# Substitutions in a minibinder against an HxlR-family regulator

The target is a bacterial DNA-binding transcriptional regulator of the HxlR family, or possibly one domain of it. The site is mostly helical and mixes nonpolar, polar and charged side chains.

Target sequence: MDGSEPRCPSFSVDCPSRLLIDQIADKWSMMVLTVLDNGPMRFNEIKRHLEGVTQKALTQCLRRLERNGLVRREVATTGVLAVSYEITPLGRTLQPPFRALYAWTMAHLGEVETARDRFDARSA

Starting 70-residue minibinder: SNNERQKKQLREPHRFFVRLIRNAKSQEEKERMAAKAIAFFEEVAGLTKNPEIKRLIRELIREVREAAAQ

Backbone model:
Amino acid sequence: MDGSEPRCPSFSVDCPSRLLIDQIADKWSMMVLTVLDNGPMRFNEIKRHLEGVTQKALTQCLRRLERNGLVRREVATTGVLAVSYEITPLGRTLQPPFRALYAWTMAHLGEVETARDRFDARSA
Amino acid sequence: SNNERQKKQLREPHRFFVRLIRNAKSQEEKERMAAKAIAFFEEVAGLTKNPEIKRLIRELIREVREAAAQ
Repeated sequence: MDGSEPRCPSFSVDCPSRLLIDQIADKWSMMVLTVLDNGPMRFNEIKRHLEGVTQKALTQCLRRLERNGLVRREVATTGVLAVSYEITPLGRTLQPPFRALYAWTMAHLGEVETARDRFDARSA
Repeated sequence: SNNERQKKQLREPHRFFVRLIRNAKSQEEKERMAAKAIAFFEEVAGLTKNPEIKRLIRELIREVREAAAQ
């Protein structure tokens, strides 16, 4: 890149970074990337590790991750058709910030719930 | 209570990590997953001021290490 493209100074809804966050900021994305750290896996193997995920949700999650270069989809043709998914080097770089966000929620849930309860009581 | 709810919620990622460690196919993969689990729990411990949660996290980390040693 020639370096002439600015960041999104207003953080508008159309900012490329905000649009990317919209694509990847959910718990299934974080959990899929963690599951795939054990190596390539087929769809149903991934699904078995993700308690409560629906087939539709996992399909959509994997498509978004593949589209953004975080997961690679591989098709084996040496007999029965076999599709597997593998985390990419780019996908691995996303794991630490995802873990940090999740750790934050675990550490501060009580404070967040107290604030929410206070807000709801004022609005009632 | 919020304290009991927080303890219960920490068990969810713990079960998830332990299952992944136990299902890993090599010792290298077990150790790599355990390191990520420990990093997650240590970050929680560094963010909380609650000594009961810190003690629980130390126990959860011990269990992660035990799973990786299998």

Every structure and outcome here is computed, and none is measured. Each variant is compared with the parent sequence, the best design up to that point.

## V44→A

Problem: What does trimming this helix 2 valine do?

Solution: The variant is predicted to bind worse. Valine rests against target A103, M106 and A107, while alanine reaches only A103, probably leaving a gap.

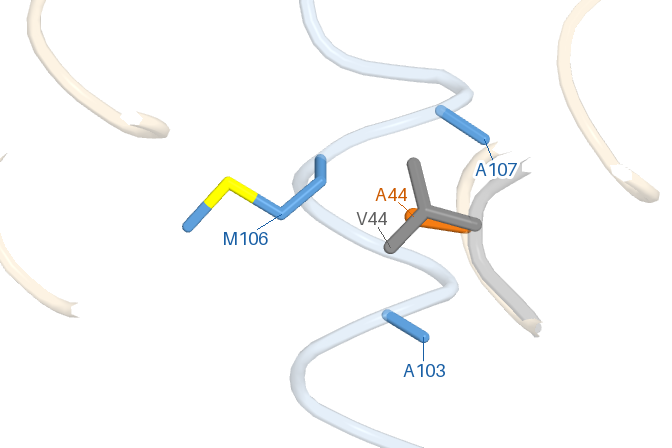
V44→A, with the old side chain gray, the new one orange, and target A103, M106 and A107 blue. Throughout, dashed lines are the polar contacts of just the one model drawn; the text follows the consensus of the predictions, so the two can differ.

## Q9→A, L20→K and F40→Y

Problem: How do these substitutions across helices 1 and 2 fare?

Solution: They are expected to reduce affinity sharply. The parent's L20 meets target T34, V35 and H49, and its F40 meets R99, Y102 and A103. Added polarity may suit these patches poorly, but the variant cannot be placed reliably.

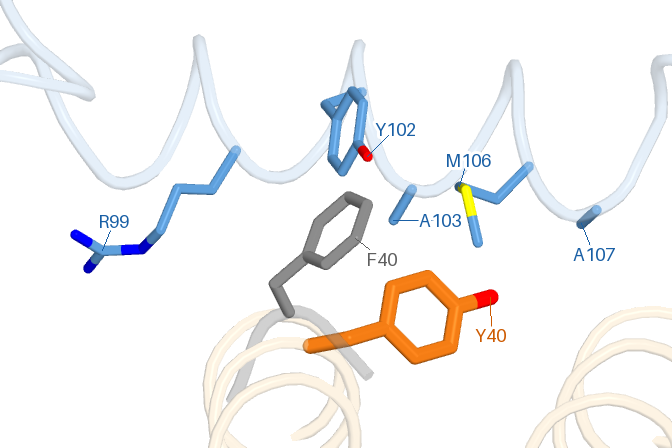
F40→Y beside target R99, Y102 and A103.

## M33→L, K36→Q and E43→V

Problem: What if helix 2 loses a methionine and two charges?

Solution: Predicted binding is worse. The original residues touch target T34, D37, Q95, A100 and A103. Losing the salt bridge to D37 may matter, though the new arrangement is uncertain.

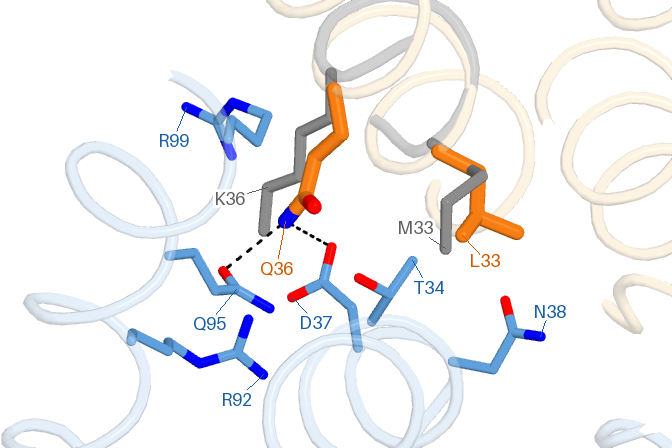
K36→Q and M33→L near target T34, D37 and Q95.

## A24→E, K36→Y and F40→K

Problem: What comes of rearranging charges in a loop and helix 2?

Solution: The combination is predicted to be very damaging. It removes the lysine paired with target D37 and the ring against target Y102. With no trustworthy pose, the cause stays open.

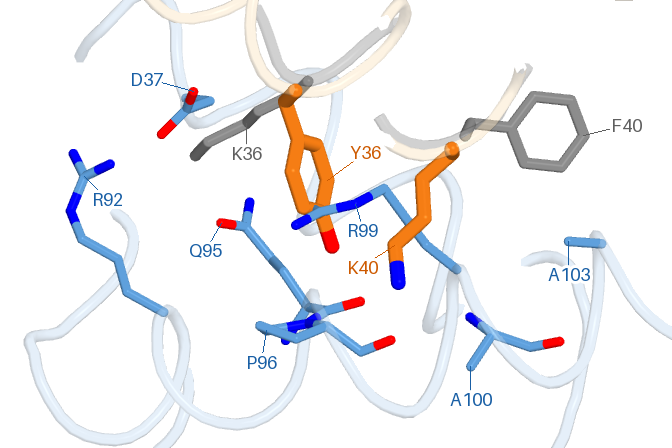
K36→Y and F40→K, laid onto the earlier design's pose, near target D37, R99 and A103.

## L47→H

Problem: How does histidine compare with leucine at the end of helix 2?

Solution: It is inferior by the score. Histidine keeps target W104 and A107 but loses A103, suggesting that leucine fits this nonpolar patch more closely.

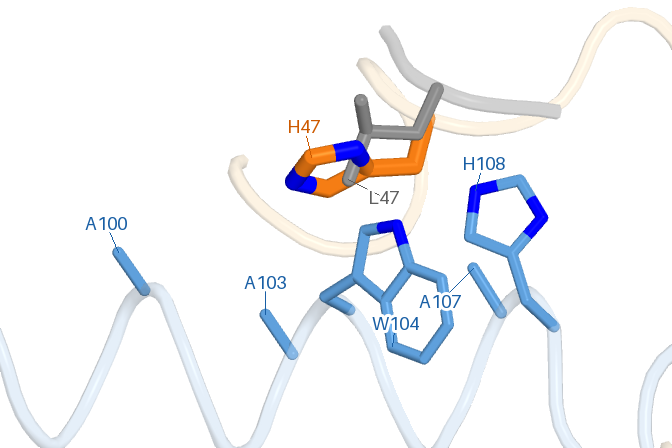
L47→H beside target A103, W104 and A107.

## E29→M

Problem: What happens when this helix 2 glutamate becomes nonpolar?

Solution: Predicted binding is essentially unchanged, and the parent sequence stays. Methionine leans on target N38, which glutamate only grazes, to no evident benefit.

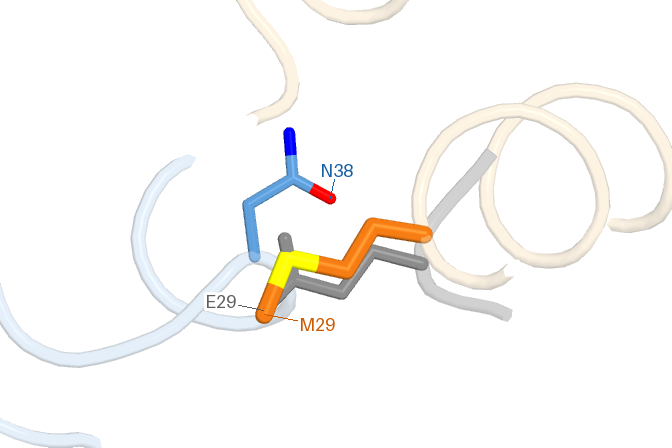
E29→M beside target N38.

## R5→M, Q9→M and F40→I

Problem: What do methionines in helix 1 and isoleucine in helix 2 bring?

Solution: They are predicted to destabilize the complex greatly. Methionine cannot reproduce R5's salt bridge with target E113, and the side chains facing target L109 and Y102 also change. No dependable model separates these effects.

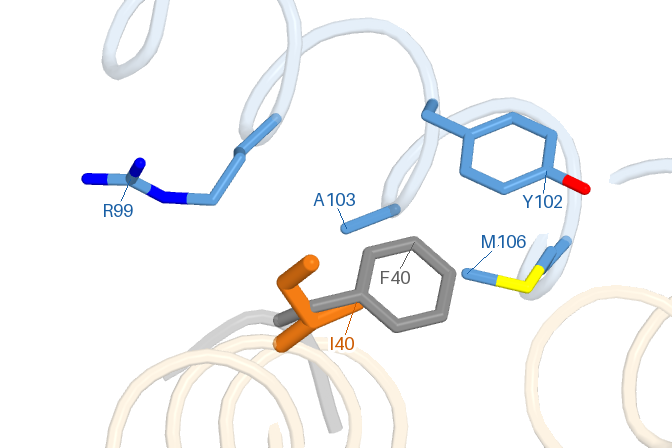
F40→I near target R99, Y102, A103 and M106.

## F40→R

Problem: How does arginine do in place of this helix 2 ring?

Solution: The variant is predicted to bind far worse. Its placement is unresolved, but a positive charge plausibly fits poorly where phenylalanine lies against target Y102, A103 and the positive R99.

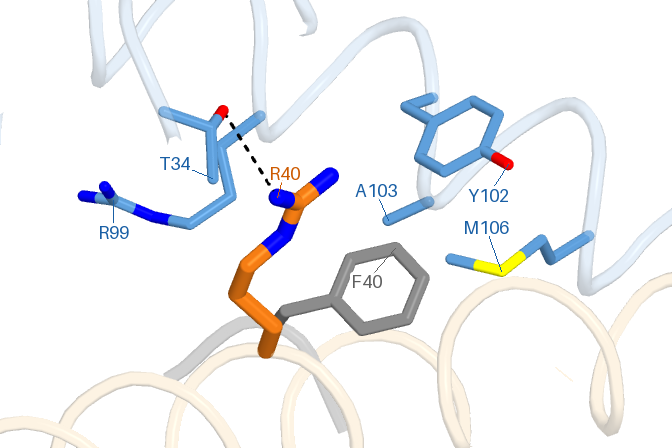
F40→R near target R99, Y102 and A103.

## E29→Q

Problem: What follows from turning this helix 2 acid into an amide?

Solution: The substitution is expected to enhance affinity and enters the parent sequence. Glutamine sits against target N38 and hydrogen-bonds to its backbone. Charged glutamate and methionine lack a side-chain donor, which may explain the difference.

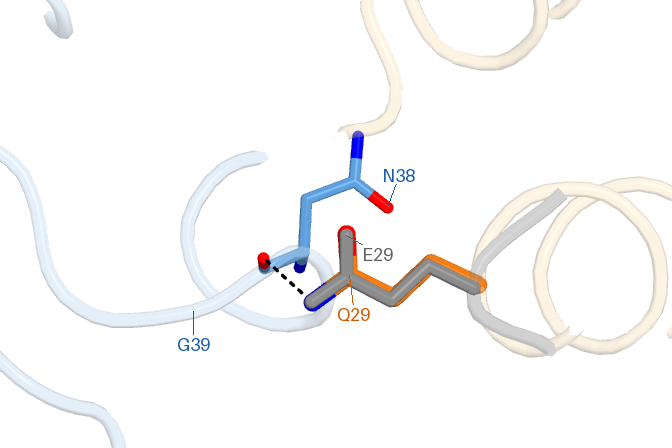
E29→Q beside target N38 and G39.

## R5→A, K36→I and L47→N

Problem: What if two positive residues turn nonpolar and a leucine turns polar?

Solution: A large drop in affinity is predicted. The substitutions remove salt bridges to target E113 and D37 and the leucine against W104 and A107. Any could contribute, as the pose is unreliable.

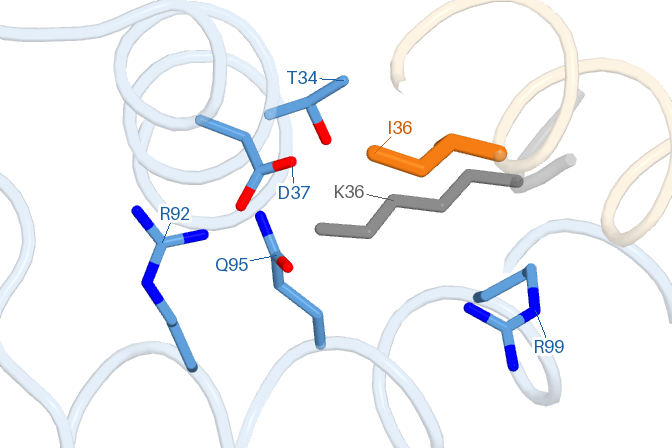
K36→I near target D37, R92 and Q95.

## R19→H and N23→H

Problem: How do histidines a turn apart on helix 1 fare?

Solution: The pair is predicted to be advantageous, and both are carried forward. The old side chains only brush target H49, whereas both rings nestle against it and H19 adds a hydrogen bond. Binder F16 also picks up contact with target L50.

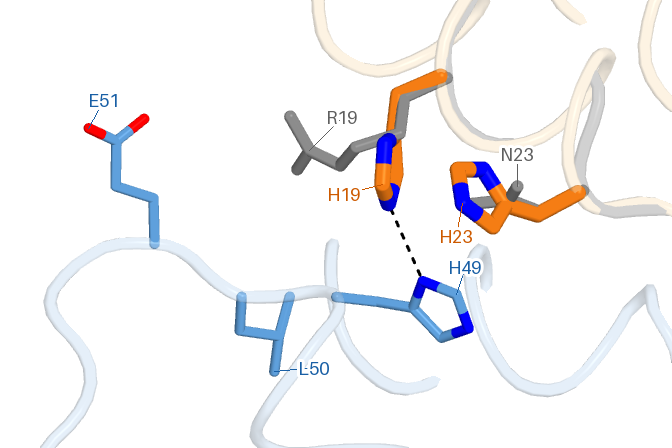
R19→H and N23→H beside target H49, L50 and E51.

## Q6→N and V44→A

Problem: What does shortening side chains on helices 1 and 2 do?

Solution: The variant is far inferior by the score. Asparagine loses Q6's hydrogen bonds to the backbone of target M106 and A107, and alanine again loses touch with both residues. The losses probably compound.

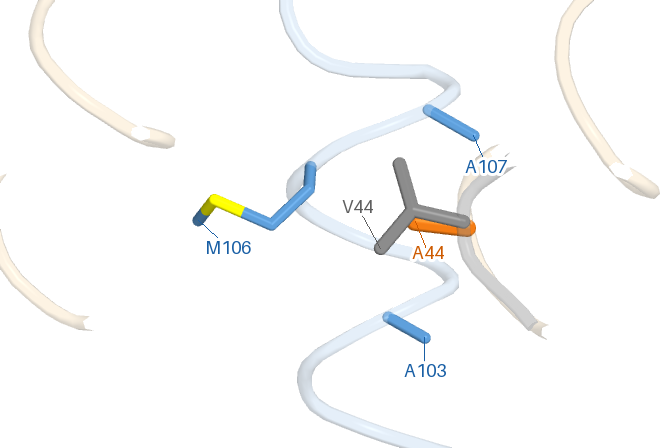
V44→A beside target A103, M106 and A107.

## R32→H, K36→R and T48→Y

Problem: What results from altering helix 2 and the following loop?

Solution: Much weaker binding is predicted. H32 and R36 still engage target D37, and Y48 gains a hydrogen bond to the backbone of target M106. However, binder Q6 loses its bonds to the target backbone and V44 leaves M106, so the bulky tyrosine may be displacing them.

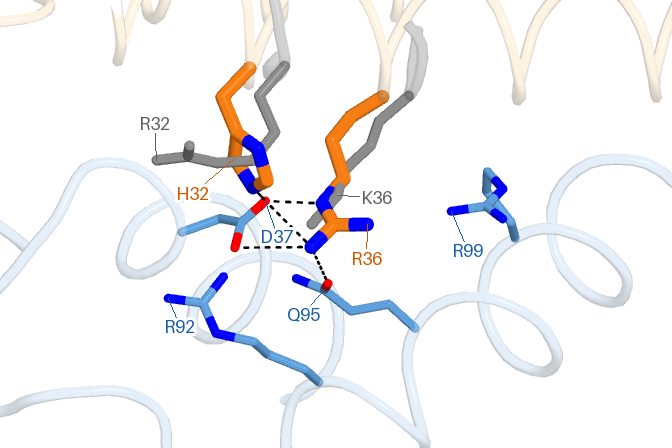
K36→R and R32→H near target D37, R92, Q95 and R99.

## N2→G

Problem: Does the side chain near the start of helix 1 matter?

Solution: Its removal is predicted to be tolerated, with no real change, so the parent sequence stands. Asparagine hardly reaches target G110 and T114, and glycine makes no lasting contact.

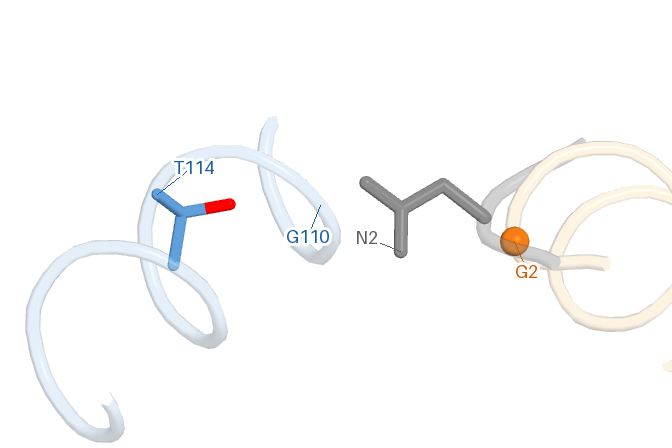
N2→G near target G110 and T114.

## K36→H, F40→L and A67→V

Problem: How do these substitutions in helices 2 and 3 fare?

Solution: They are predicted to stabilize the complex, and all join the parent sequence. H36 trades the salt bridge with target D37 for a hydrogen bond, touches T34 and avoids lysine's like charge near R92. L40 keeps phenylalanine's partners and adds target M106, while V67 has no consistent target contact. Binder R32 and M33 also gain contacts with target N38. No substitution can be credited alone.

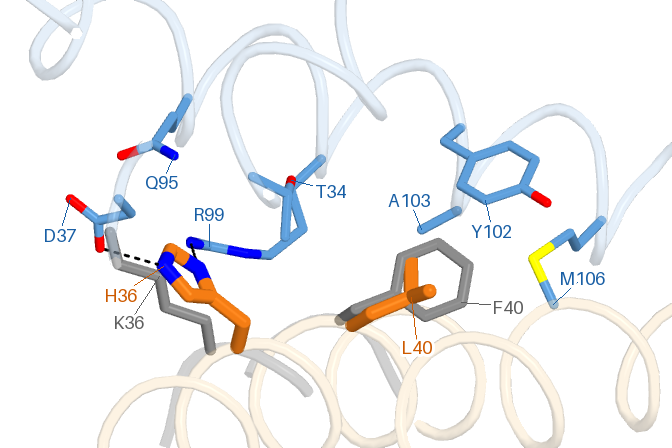
K36→H and F40→L near target T34, D37, Y102 and M106.

## F16→V and A39→Q

Problem: What if a helix 1 residue shrinks while a helix 2 residue grows?

Solution: The pair is expected to reduce affinity severely. Q39 adds a hydrogen bond to target R99, but valine gives up F16's packing against target M31, T34, V35 and L50. That loss is the likelier cause.

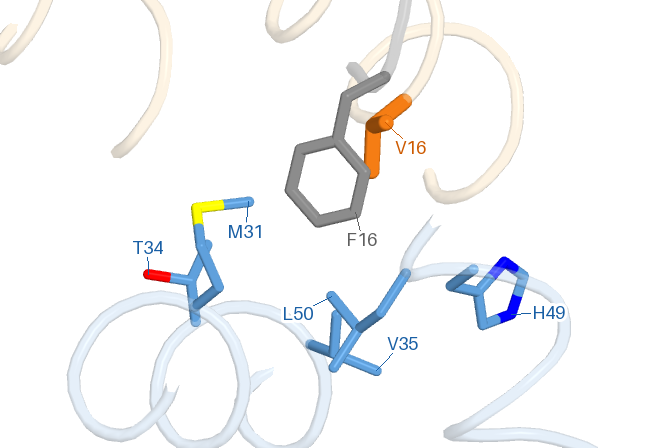
F16→V beside target M31, T34, V35, H49 and L50.

## The final design

The best design carries R19→H, N23→H, E29→Q, K36→H, F40→L and A67→V. It is predicted to bind far better than the start, and its interface is modelled with confidence.

Final sequence: SNNERQKKQLREPHRFFVHLIRHAKSQEQKERMAAHAIALFEEVAGLTKNPEIKRLIRELIREVREVAAQ

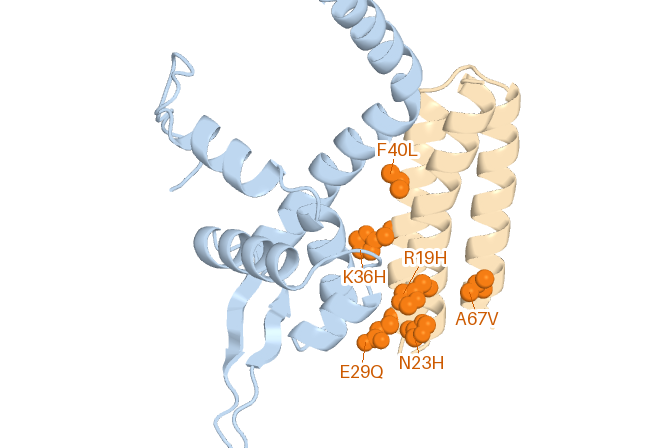
The final complex, with the target pale blue, the binder pale orange and the substituted side chains as orange spheres.

## What this target wants

The predictions favor nonpolar side chains on two patches. Binder F16 and L20 cover the area around target V35, while L40, V44 and L47 follow the target helix from R99 to A107.

Around these patches they favor hydrogen bonds: binder Q6 to the backbone of target M106 and A107, Q29 to that of N38, H19 to H49, and H36 to D37. Binder H23 adds packing, and R5 retains its salt bridge with target E113. Of the adopted substitutions, only E29→Q is tested alone.

The predictions argue against alanine at binder position 44, histidine at 47 and especially arginine at 40. Less directly, the combined variants warn against shrinking F16, shortening Q6 or adding bulk at position 48.